User: Which surface of the GSKIP domain-containing protein from Neoptera does this 72-residue minibinder cover?

Target: MESNGETIIQWKKEAQSVLNDIKLHVQDVELSNLQPPSSGVYFNITTLENKKFCIYLGRPGFKVVGNNYDDITIVNNNQVYETPYALLNNISDQYAQSFENLITNKLLELKEKN

Starting binder: SERELIEFKALLGIDPPHFIPGAFDAPGGMTPEEFEERLKRALELAKKIKINPTVQKRIIERLDEMIEEASQ

Co-folded model of the target and the binder:
């Protein structure tokens, strides 16, 4: 509550952590230069399927706000995701395969070290 | 659920969320018992993750195979 509004740096740090978390599962992800009117941050994604989205991240969570980079024209989207993984699971059919490949490679790594 | 996905990734040492300061790796080698136990924990979490069901099933199958091999 007391940290609201004054932590633009905090939202950018949160967004950077999200970008780092998901960058292996997308073609591209980057912060947007657009600033939301209240708090939060926008970022842009190109999925593995080469689909483009602009995403709002704020207190409610993740929401698609456009179907292209820096596009914020979708105004009636009620779908909010709690995590970037839930978002990707919905907007990117290839995300699940990318996740599986990561898990499989890690399990093989663990097996070989034993 | 989403929590189980985060825990599953963390257990496997895959880019933990930014809220987990420091690595939680076991330094040094792992005994066969520890490896089997860790695999069993991973299996239980994998059953609860929310992802494409076909992918989930294949991950579970791989974990089952690895647990069987580790128990021999």

Model: It covers a largely hydrophobic helical face formed by the target's F99, I103 and L107, with Y85 nearby and charged E100 and K111 alongside. The binder's first and third helices and its loops supply most of the contacts. All structures and binding changes here are computed, not measured.

User: What does L39I do in the binder's second helix?

Model: It is predicted to be harmful. L39 has no steady contact with the target, so the interface does not explain why the variant lacks a reliable pose. Isoleucine, branched near the backbone, may suit this helix less well.

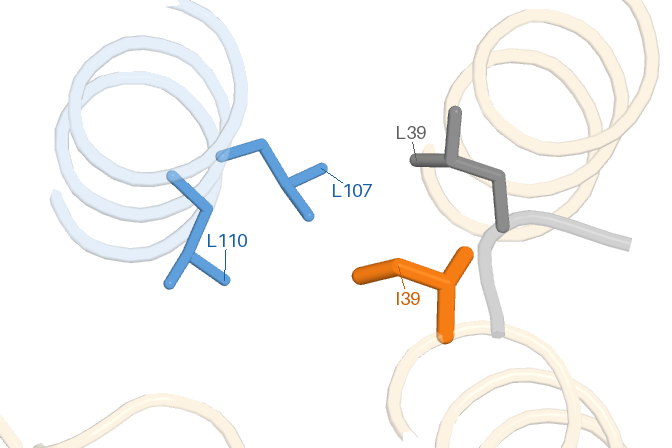
L39I near target L107 and L110, with the old side chain gray, the new one orange and target residues blue. Only one of the repeated predictions is pictured each time, with dashes for its possible hydrogen bonds; the discussion ignores those that don't recur across predictions.

User: And E69D, in the third helix?

Model: That substitution is predicted to be harmless, with no real gain. The shorter aspartate keeps glutamate's salt bridge to target K111, so either length seems to serve. E69 stays.

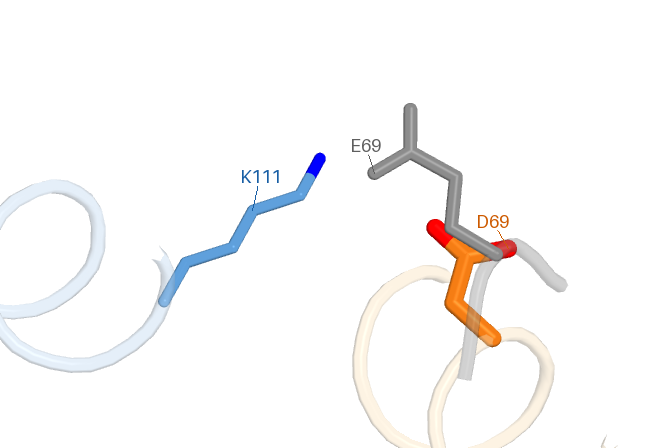
E69D beside target K111.

User: How does V55K fare in the same helix?

Model: The design is predicted to bind much more weakly. V55 rests against the target's A96 and E100, and lysine leaves the placement uncertain. Although it could pair with E100, a long, charged chain probably fits this spot poorly.

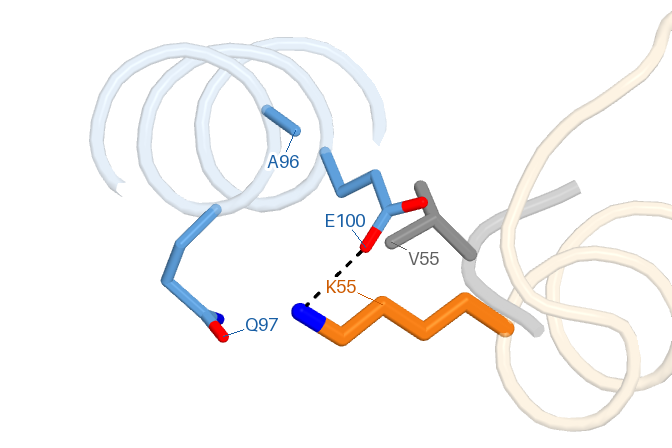
V55K with target A96, Q97 and E100.

User: What about F8E, in the first helix?

Model: It is predicted to be very harmful. F8 lies against target F99 and I103, and with glutamate no dependable pose emerges. Burying a charge against those oily side chains is likely costly.

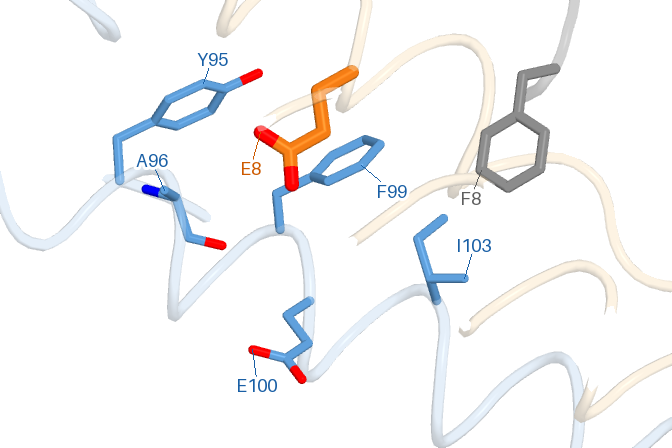
F8E overlaid on the earlier pose, near target F99 and I103.

User: What happens with I14P+P17V, both in a binder loop?

Model: Much weaker binding is predicted, with no settled arrangement. I14 touches target L102 and K106, while P17 has no lasting contact. Moving a proline could reshape the loop, but neither substitution can be blamed individually.

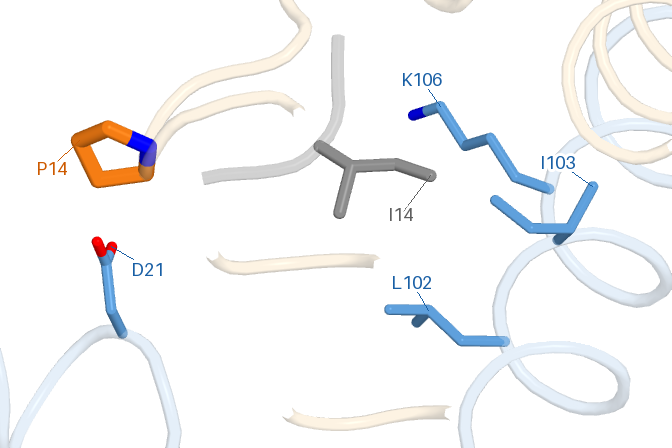
I14P overlaid on the earlier pose, near target L102 and K106.

User: How does F8H compare?

Model: It is predicted to be strongly harmful, and the pose is uncertain. Histidine keeps a ring, but a smaller, more polar one that probably covers target F99 and I103 poorly.

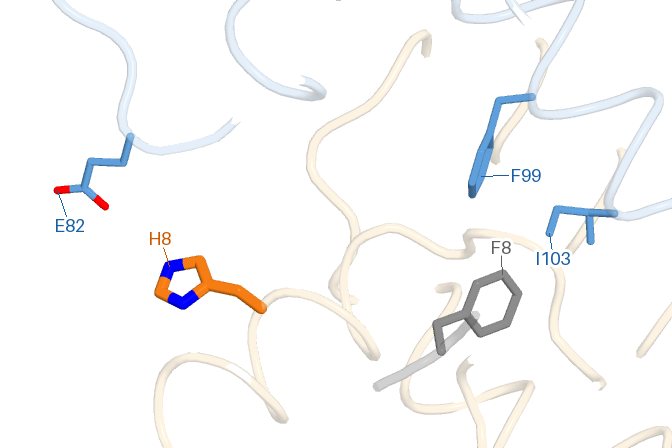
F8H overlaid on the earlier pose, with target E82, F99 and I103.

User: And F8Y?

Model: This design is also predicted to bind far more weakly. Tyrosine adds only a hydroxyl, yet no convincing complex forms. The site by target F99 and I103 may lack room or a partner for that group.

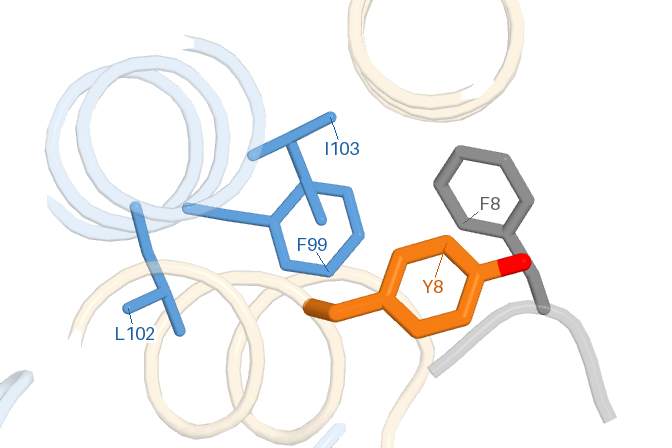
F8Y overlaid on the earlier pose, with target F99, L102 and I103.

User: What does K9R do, one position along?

Model: It is predicted to bind much more tightly and becomes the working design. K9 lies against target F99, whereas R9 hydrogen-bonds to H25 and Y85 and packs against Y85. Arginine's broad, flat tip can reach several partners at once, which plausibly explains the gain.

Elsewhere, binder E2 gains a hydrogen bond to target T83, and the backbone of binder K50 bonds to N89. Binder I14 loses touch with K106, and binder D15 comes near the like-charged D21.

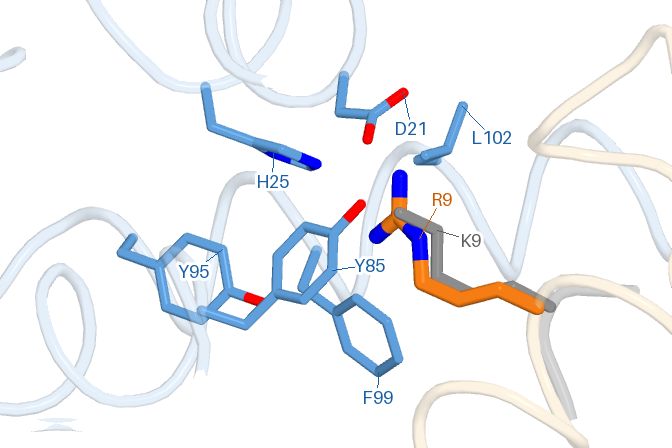
K9R among target residues including H25, Y85 and F99.

User: What if F8Y+D15R is added to that?

Model: The pair is predicted to be very harmful, leaving no trustworthy pose. Arginine at loop position 15 might relieve repulsion from target D21, but F8Y alone is already damaging in the starting binder, so the effect of D15R is unknown.

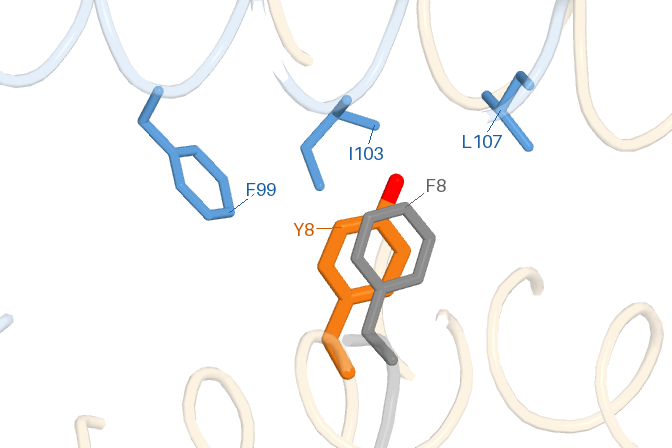
F8Y with target F99, I103 and L107.

User: How about I14F+R62Q?

Model: Together they are predicted to be helpful, and both enter the working design. In the loop, F14 keeps isoleucine's contact with target L102 and also reaches K106. In the third helix, Q62 packs against target T104 and L107 as arginine does, and adds a hydrogen bond to T104. Binder L12 also gains contact with K106, and binder D15 with D21. The larger ring and the amide could each contribute, but their effects cannot be separated.

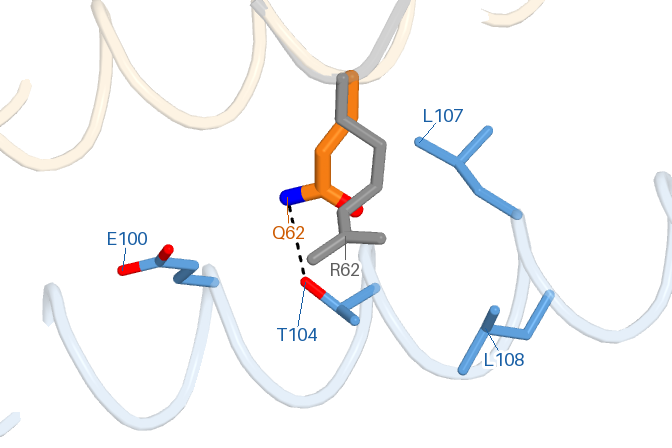
R62Q with target E100, T104, L107 and L108.

User: What follows from Q62V?

Model: The design is predicted to bind far more weakly. Valine still touches target L107 but loses both the packing and the hydrogen bond with T104, suggesting that reach and a polar tip matter here. Binder E2 also slips off A86, and binder D15 loses a hydrogen bond to Y85.

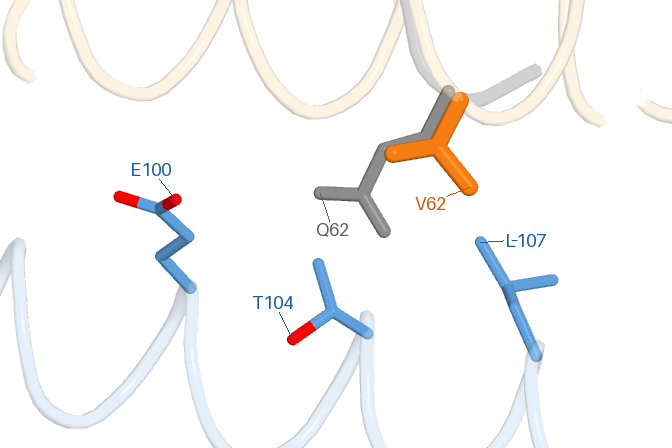
Q62V with target E100, T104 and L107.

User: And F8W+R9V?

Model: This combination is predicted to be highly harmful, with no clear placement. Tryptophan may crowd target F99 and I103, while valine cannot make R9's hydrogen bond to H25 and may fall short of Y85 and F99. Either or both could be responsible.

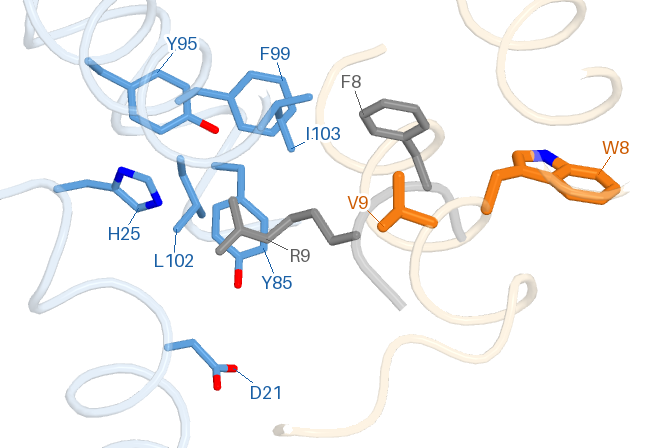
F8W+R9V overlaid on the earlier pose, near target H25, Y85, F99 and I103.

User: What does I51W do in the loop before the third helix?

Model: Binding is predicted to be much weaker. I51 sits against target A96 and F99, and with tryptophan the pose becomes doubtful. The double ring is probably too bulky.

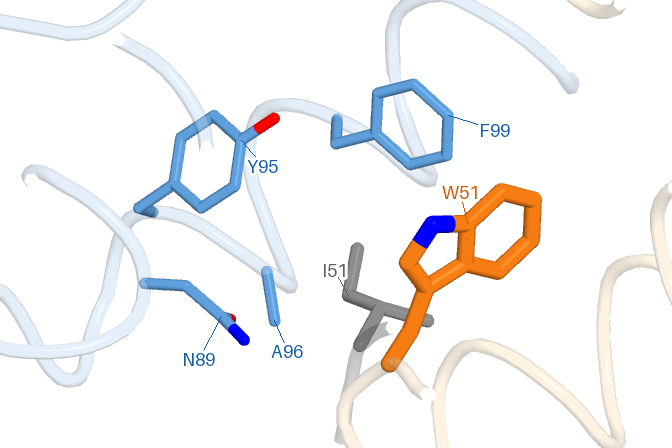
I51W with target N89, Y95, A96 and F99.

User: What about M30Q, another loop position?

Model: It is predicted to be harmless, leaving binding about the same. Either side chain only grazes target N114. Contacts shift elsewhere, with binder L12 trading K106 for L107, for example, but there is no net benefit and M30 stays.

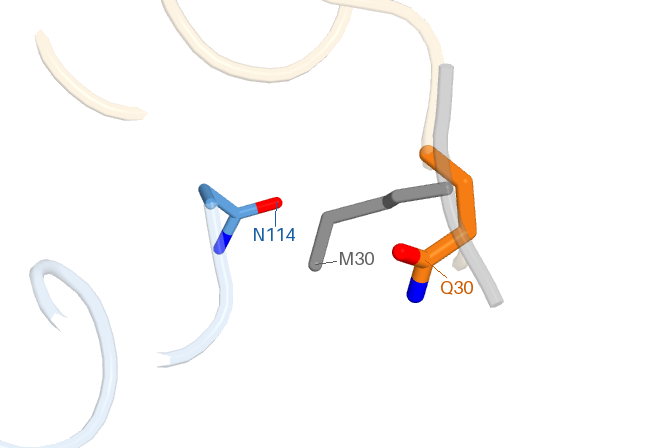
M30Q beside target N114.

User: How does F8I fare?

Model: It is predicted to be severely harmful, and the binder has no reliable position. Isoleucine is hydrophobic, so oiliness alone seems insufficient. Taken together, the variants suggest that target F99 and I103 suit phenylalanine's particular size and flat, nonpolar ring.

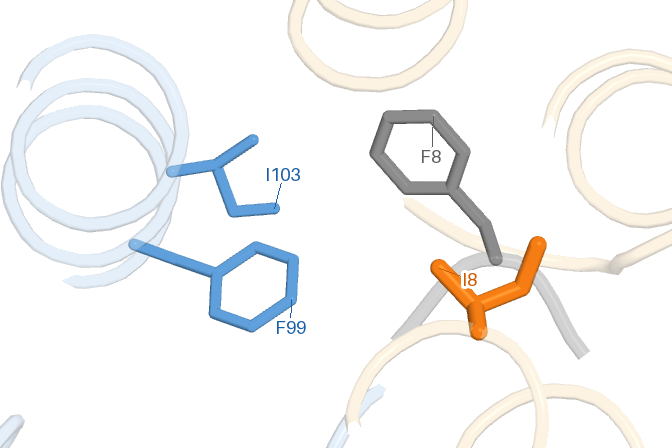
F8I with target F99 and I103.

User: And L5Y, in the first helix?

Model: That design is predicted to bind much more weakly. Tyrosine keeps leucine's contacts with target Y85 and F99 and even hydrogen-bonds to Y95. However, binder L12 loses I103, binder I49 loses F99 and binder D15 loses its packing against D21. The larger ring may push the surfaces apart, costing more than the new bond returns.

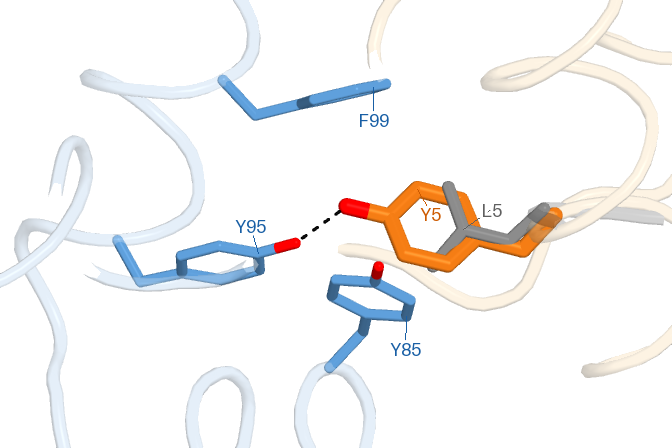
L5Y with target Y85, Y95 and F99.

User: What about L5I?

Model: It is predicted to be helpful and joins the working design. Isoleucine touches the same target residues, Y85 and F99. Binder E2 and R9 gain hydrogen bonds to the backbone of target E82 and D21, respectively, while binder L12 loses K106. A different shape at the same size may seat the helix better.

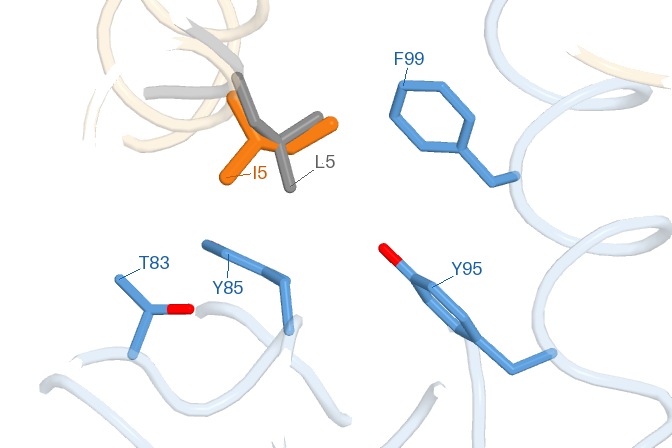
L5I with target T83, Y85, Y95 and F99.

User: What happens with L12I+R58N?

Model: Far weaker binding is predicted. In the first helix, L12 covers target I103, whereas I12 meets K106 and L107, and binder F14 picks up I103. In the third helix, N58 still touches target E100 but replaces the salt bridge with a hydrogen bond. Binder E2 also loses A86 and its backbone bond to E82, and binder I6 loses Y85. Shifted packing, the lost charge pair or both may be at fault.

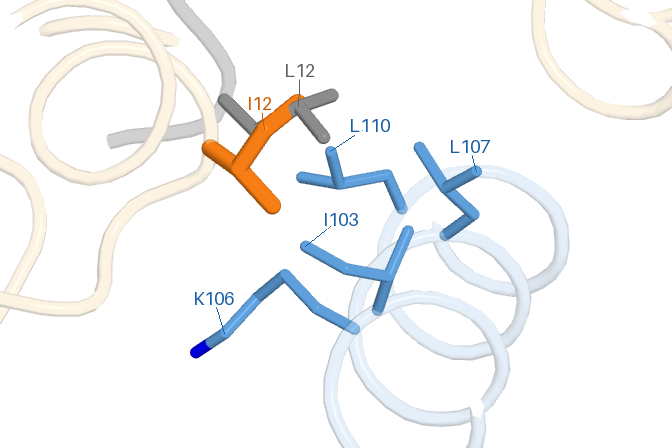
L12I with target I103, K106, L107 and L110.

User: Which design comes out best overall?

Model: The one carrying L5I+K9R+I14F+R62Q, which has a confidently modelled interface and is predicted to bind much more tightly than the starting binder.

Final binder: SEREIIEFRALLGFDPPHFIPGAFDAPGGMTPEEFEERLKRALELAKKIKINPTVQKRIIEQLDEMIEEASQ

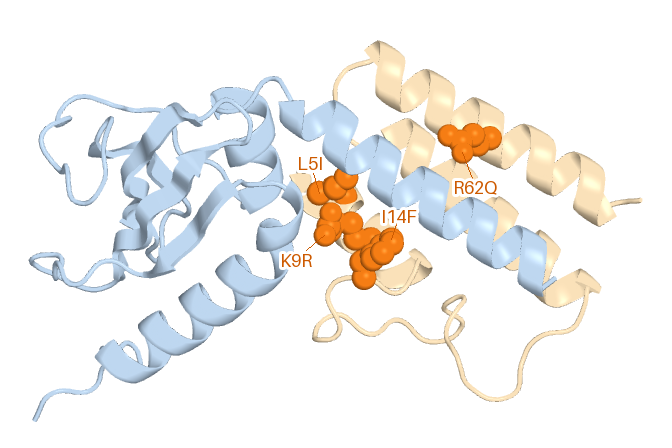
The final complex, with the target pale blue, the binder pale orange and the changed side chains as orange spheres.

User: So what does this target want from a binder?

Model: The predictions favor closely fitted hydrophobic side chains around target F99 and I103: phenylalanine at binder position 8, isoleucine at 5 and 51, and a compact valine at 55. Around that core, they favor arginine at 9 for target H25 and Y85, and glutamine over valine at 62 for T104. F14 against L102 and K106, L12 against I103 and R58 paired with E100 belong to the best design, though none is tested alone.

Position 69 accepts either acid, and position 30 tolerates glutamine. The predictions argue against replacing F8, putting large rings at 5 or 51, placing lysine at 55, or swapping L39 for isoleucine. An added hydrogen bond seems worthwhile only when the surrounding packing survives.